# Mutational analysis of a nanobody against a Rhodopseudomonas PilZ domain-containing protein

The nanobody covered a surface of the Rhodopseudomonas PilZ domain-containing protein formed by a short helical segment, the loop following it and neighbouring β-strands. Every structure and every effect on binding described here came from a predictive model, so each is a plausible estimate and none is a measurement.

Target sequence: MTIPEKRKHRRVGFDRGVDAWIMSIDGTWRLTCKLRDASVEGARLVPSSLDKLKEKEFFLLLSSTGLAYRRCELAWINGDEIGVKFLRLKR

Starting nanobody sequence: QVQLVESGGGLVQAGGSLRLSCAASGRTLLVLSMGWFRQAPGKEREFVAAISWSDGSTYYADSVKGRFTISRDNAKNTVYLQMNSLKPEDTAVYYCAASQYIRPSDDAGRYTYWGQGTQVTVSS

Co-folded model of the target and the binder:
Amino acid sequence: MTIPEKRKHRRVGFDRGVDAWIMSIDGTWRLTCKLRDASVEGARLVPSSLDKLKEKEFFLLLSSTGLAYRRCELAWINGDEIGVKFLRLKR
Amino acid sequence: QVQLVESGGGLVQAGGSLRLSCAASGRTLLVLSMGWFRQAPGKEREFVAAISWSDGSTYYADSVKGRFTISRDNAKNTVYLQMNSLKPEDTAVYYCAASQYIRPSDDAGRYTYWGQGTQVTVSS
């Protein structure tokens, strides 16, 4: 038995959504998304097309240059929105 | 959008073993965790075991801990239930279920997709 989630970290919301990108780990596909809110542990995203999201693990690119990114895993899907959990950096 | 097909049920003597399989097809992106429930005649459906797609974390009902093992093969979109040391009280229809939440849960309400069930009968 595990207490589901305890959100100990402040979430930052984005009124108009922030442009971001989802990219496969192997780099073979990517798609645009809107970042709705974020914390140090995860984010809430609206992908441009959920039908085109093909993997449960991916990178979230936070800048157009690709220099800011996080490795993510799907945590939930609700309508057009998804929740992701940021994975610890391993390599 | 997701179809689940159970297999592996049957008749077995007490103390024996069976392995159930549940294959998911269709839009399997929607399957973030999977579980097994069972229902004996005249009883409420009860949780058996669940497993997360991501890290393989598991959750078991107390009545099956140590005897049943849930596992998965992500490449085949299939979850398995290895049932050892079977007892007559394990007799039930076993249902596979899939959830759009990654955390394993004993709450049947968290599961959107259900299989048709497979009968397990344990004779004394």

Residues were numbered sequentially along each chain, without an antibody numbering scheme. In the starting model, the binder's CDR1 lay against the target's helix and loop and reached strand residues L74 and W76. CDR2 met target K56 and E73, while CDR3 formed backbone hydrogen bonds with target A75 and I77 and a salt bridge with target E5.

## 1. Y101D

Y101D, in CDR3, was predicted to stabilize the complex and was carried forward. Aspartate rested against target W76 as tyrosine had, suggesting that this contact did not require an aromatic ring. Elsewhere, binder R27 exchanged its salt bridge with target D51 for a hydrogen bond to the backbone of target L53. These changes did not clearly explain the gain.

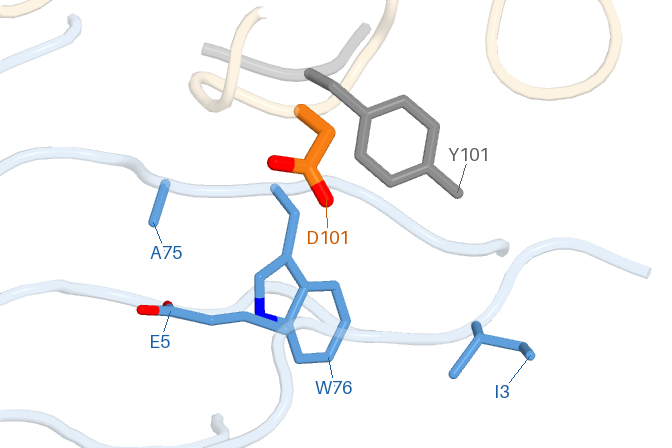
Y101D beside target I3, E5, A75 and W76, with the old side chain gray, the new one orange and target residues blue. Dashes in these pictures mark polar contacts in a single prediction; some don't hold up in repeat predictions, and the text doesn't count them.

## 2. L32D

The CDR1 mutation L32D was expected to hurt binding severely and was discarded. Leucine had nestled against target K56, L74 and W76, whereas the mutant could not be placed reliably. A short, charged side chain probably suited this largely nonpolar patch poorly, since burying a carboxylate strips away its water.

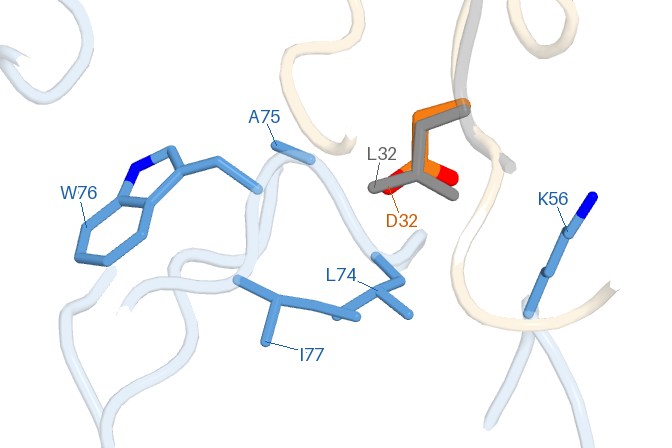
L32D laid onto the earlier pose, with target K56, L74, A75, W76 and I77.

## 3. L29I/L30R/S99R

With L29I/L30R/S99R, the nanobody was predicted to bind far more weakly, leaving design 1 as the best design so far. In CDR1, L29 had contacted target L53, E55, K56 and L74, and L30 had grazed target I77; S99 in CDR3 had no consistent partner. No dependable binding mode emerged, and the loss could not be assigned to one mutation.

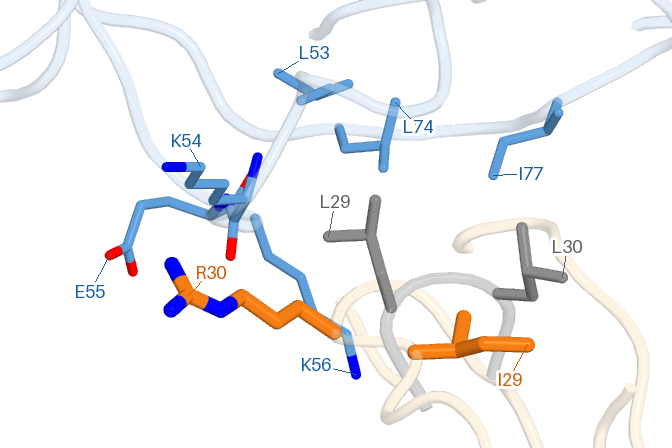
L29I and L30R superimposed on the earlier pose, with target L53, K54, E55, K56, L74 and I77.

## 4. R103Y

R103Y in CDR3 was predicted to destabilize the complex and was not kept. In the best design so far, arginine only brushed target I3 and P4, and tyrosine made no lasting contact. Binder D106 gained a contact with target M1, while binder R27 lost its hydrogen bond to target L53. A positive charge may have been preferable near target E5, the arginine's partner in the starting model.

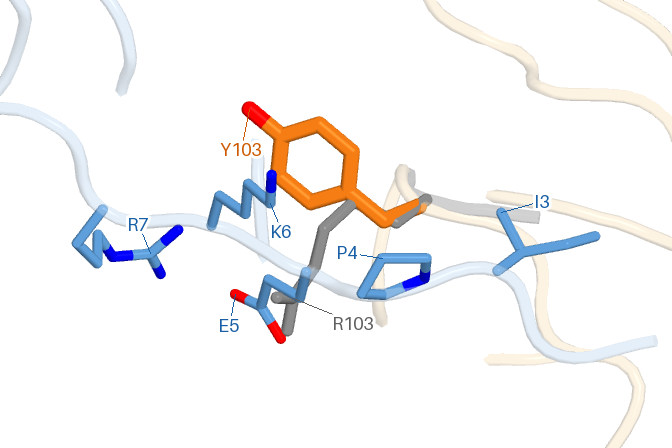
R103Y near target I3, P4, E5, K6 and R7.

## 5. R27H/L29I/L30R

Together, the CDR1 mutations R27H/L29I/L30R were expected to help, and all three were retained alongside Y101D. Binder R27 had hydrogen-bonded to the backbone of target L50 and L53, whereas histidine only skimmed L50 and D51. I29 kept the leucine's contacts with target E55, K56 and L74, though not L53. R30 lay against target I77, which leucine had scarcely reached.

Binder I102 also gained contact with target E73, and binder Q100 lost one hydrogen bond to target I77. The long aliphatic stem of R30 may have improved packing, but this design did not separate the three contributions.

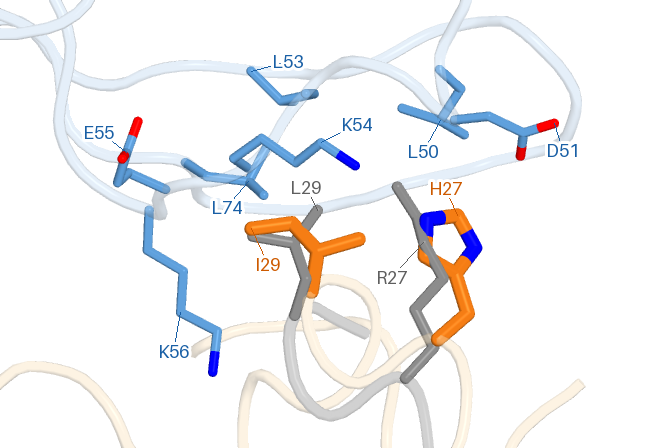
L29I and R27H with target L50, D51, L53, K54, E55, K56 and L74.

## 6. W53D

Much weaker binding was predicted for W53D in CDR2, and the mutation was dropped. Tryptophan had leaned on target K56; with aspartate, the binder's position became uncertain. Although aspartate could in principle pair with lysine, a broad ring covering the lysine's hydrocarbon chain appeared to matter more than an opposite charge.

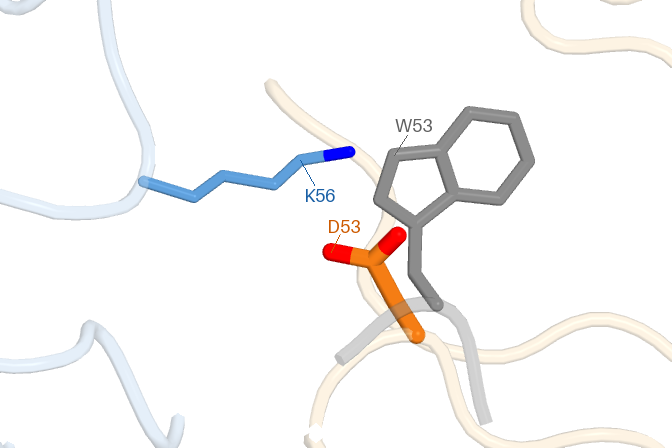
W53D overlaid on the earlier pose, beside target K56.

## 7. T28I

T28I in CDR1 was expected to hurt, so threonine stayed. Both residues made only marginal contact with target K56, and the contacts offered no explanation for the decline.

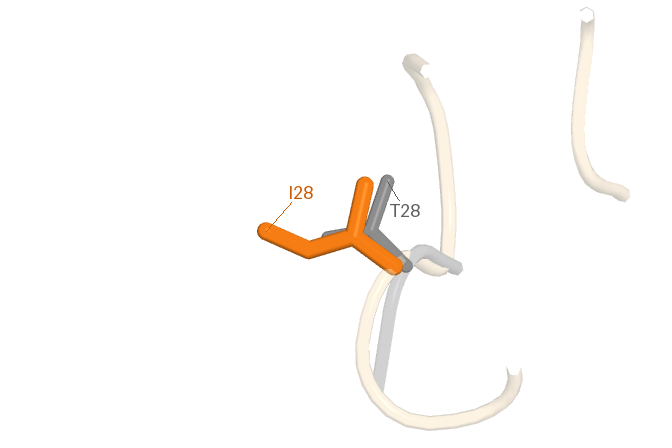
T28I, with no target residue close enough to be drawn.

## 8. V31F/L32F/S54E

The combination V31F/L32F/S54E, spanning CDR1 and CDR2, was predicted to destabilize the complex greatly and was rejected. Binder V31 had formed a backbone hydrogen bond to target K56, L32 had sat against target K56, L74 and W76, and S54 had hydrogen-bonded to target E73. The mutant gave no trustworthy arrangement. Crowding by the rings and repulsion between the glutamates were both plausible, but could not be distinguished.

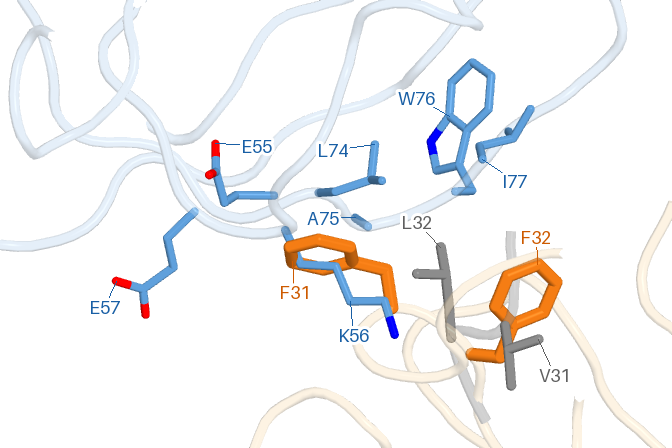
V31F and L32F laid onto the earlier pose, with target E55, K56, E57, L74, A75, W76 and I77.

## 9. S99R

Adding S99R in CDR3 gave a nanobody predicted to bind more tightly, which became the best design so far. Neither serine nor arginine contacted the target consistently, and binder I102 lost its contact with target E73, so the contacts left the gain unexplained. This sequence differed from the much poorer design 3 only by R27H, indicating that the predicted effect of L29I/L30R/S99R depended on the residue at position 27.

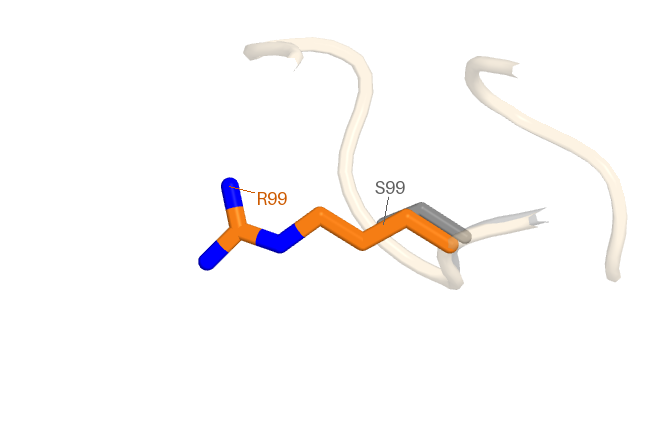
S99R, with no target residue near enough to appear.

## 10. I102V

I102V in CDR3 left predicted binding essentially unchanged, and isoleucine was retained. Valine preserved both the backbone hydrogen bond and the packing with target A75 but no longer reached target K85. The hydrogen bond from binder S54 to target E73 also disappeared. A smaller β-branched side chain apparently sufficed beside the target strand.

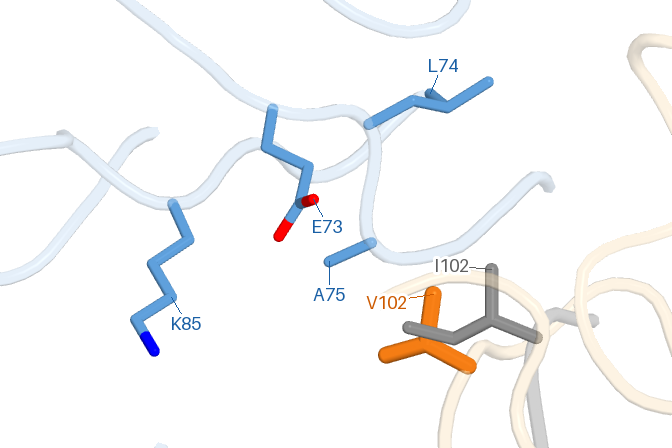
I102V with target E73, L74, A75 and K85.

## 11. R30L

The CDR1 reversion R30L was expected to hurt binding and was not adopted. Arginine's packing against target I77 shrank to a glancing contact with leucine, while binder Q100 traded its own packing on I77 for a hydrogen bond to that residue's backbone. This single change isolated a benefit of R30, possibly arising from its longer reach.

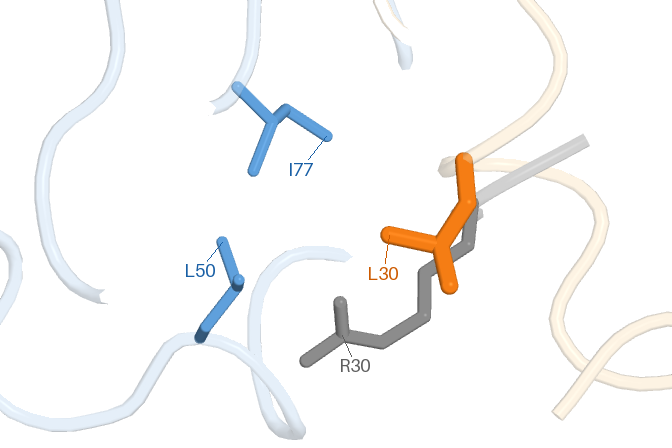
R30L beside target L50 and I77.

## 12. I102G

A large destabilization was predicted for I102G, which was set aside. Isoleucine had contacted target A75 and K85 and paired its backbone with A75; the glycine variant had no well-defined placement. Given that valine was tolerated, glycine probably removed too much nonpolar surface and made the paired backbone too flexible.

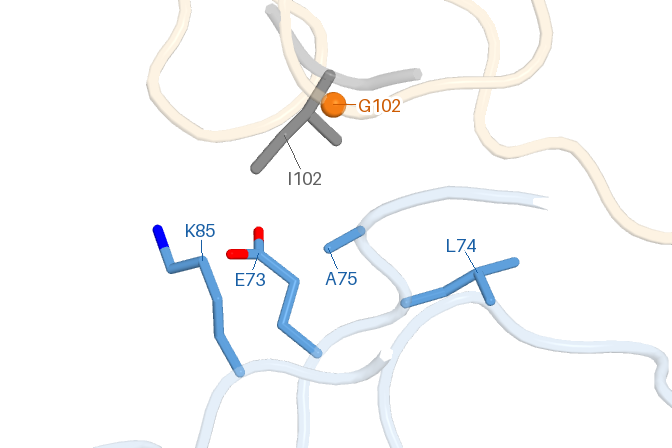
I102G superimposed on the earlier pose, with target E73, L74, A75 and K85.

## 13. L32F

With L32F alone, the nanobody was predicted to bind much more weakly, so leucine remained. Its fit against target K56, L74 and W76 gave way to an unreliable model of the complex. Because phenylalanine is also hydrophobic, the site seemed to select for size and shape as well. This mutation might have been enough to account for design 8.

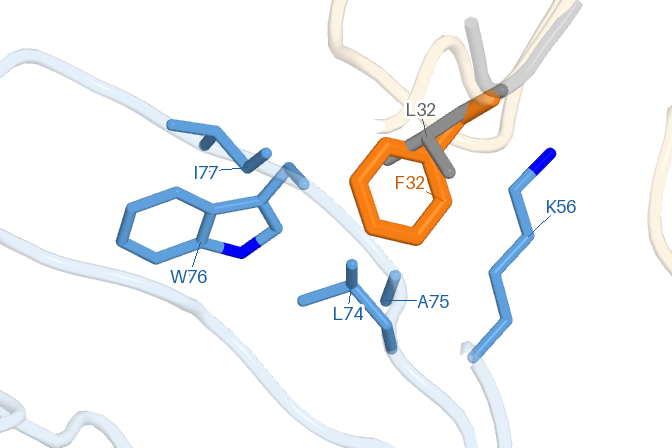
L32F overlaid on the earlier pose, with target K56, L74, A75, W76 and I77.

## 14. I29K

I29K in CDR1 was expected to hurt greatly and was discarded. Isoleucine had lain against target K54, E55, K56 and L74, but the lysine variant could not be positioned with confidence. Lysine probably replaced compact nonpolar packing, which leucine had also supplied, with an unfavorable charge near two target lysines.

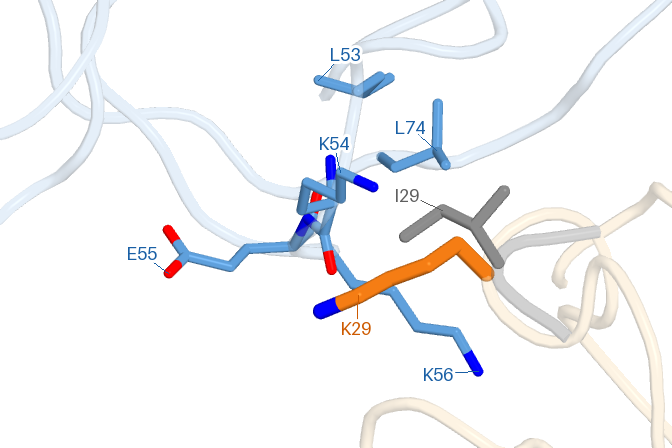
I29K laid onto the earlier pose, with target L53, K54, E55, K56 and L74.

## 15. D101G

The CDR3 mutation D101G was predicted to destabilize the complex severely and was not kept. Aspartate had rested on target W76, and with glycine no convincing binding mode remained. Since both tyrosine and aspartate supported the interface, the position likely needed a side chain to meet W76 or restrain the loop.

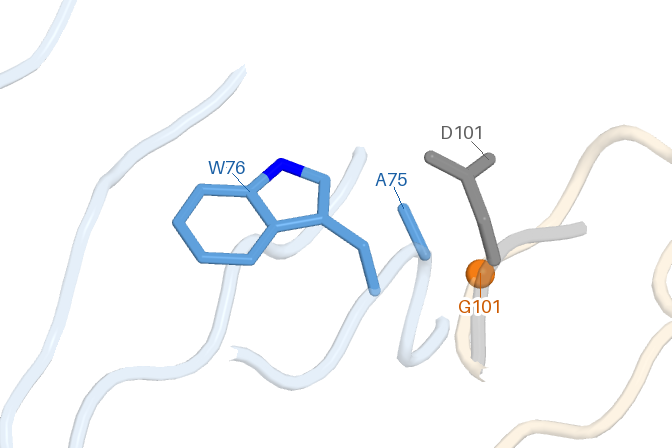
D101G superimposed on the earlier pose, beside target A75 and W76.

## 16. S54I

Far weaker binding was predicted for S54I in CDR2, and serine was retained. Its hydrogen bond to target E73 was lost, and isoleucine found no stable contact instead. That bond had also vanished in design 10 at no evident cost, so nonpolar bulk beside the glutamate may have mattered more than the missing bond.

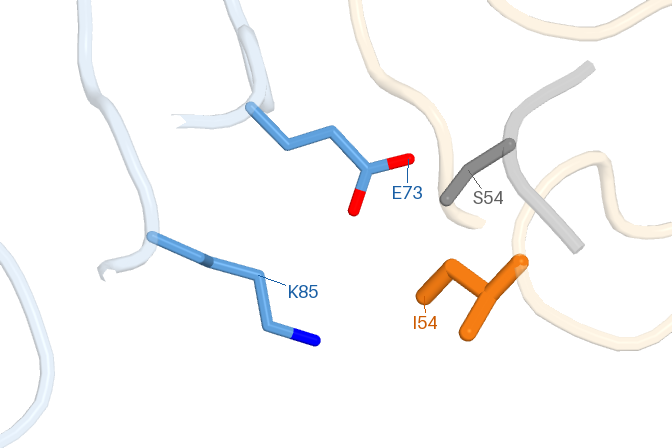
S54I near target E73 and K85.

## The final design and the target's preferences

The best design overall was design 9, carrying R27H/L29I/L30R/S99R/Y101D. It was predicted to bind far more tightly than the starting nanobody, and its interface was modelled with confidence.

Final sequence: QVQLVESGGGLVQAGGSLRLSCAASGHTIRVLSMGWFRQAPGKEREFVAAISWSDGSTYYADSVKGRFTISRDNAKNTVYLQMNSLKPEDTAVYYCAARQDIRPSDDAGRYTYWGQGTQVTVSS

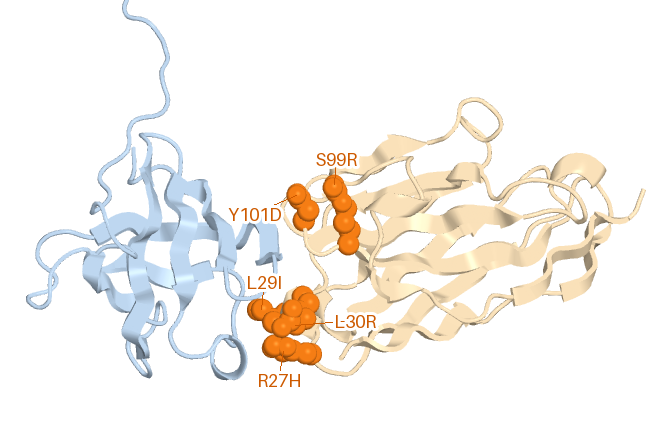
The final complex, with the target pale blue, the binder pale orange and side chains that differ from the start shown as orange spheres.

The predictions favored a binder that covered target K56, L74 and W76 with closely fitting side chains, while the backbones of binder V31, Q100 and I102 hydrogen-bonded to target K56, I77 and A75, respectively. On the binder, this meant a branched aliphatic residue at 29, leucine at 32, tryptophan at 53 and isoleucine or valine at 102. Around that core, arginine was preferred at 30, small polar serine at 54 and aspartate at 101. H27, T28, R99 and R103 were also favored in the backgrounds tested, despite little direct contact.

The predictions argued against charged replacements at binder positions 29, 32 and 53, an aromatic ring at 32, nonpolar bulk at 54, and glycine at 101 or 102.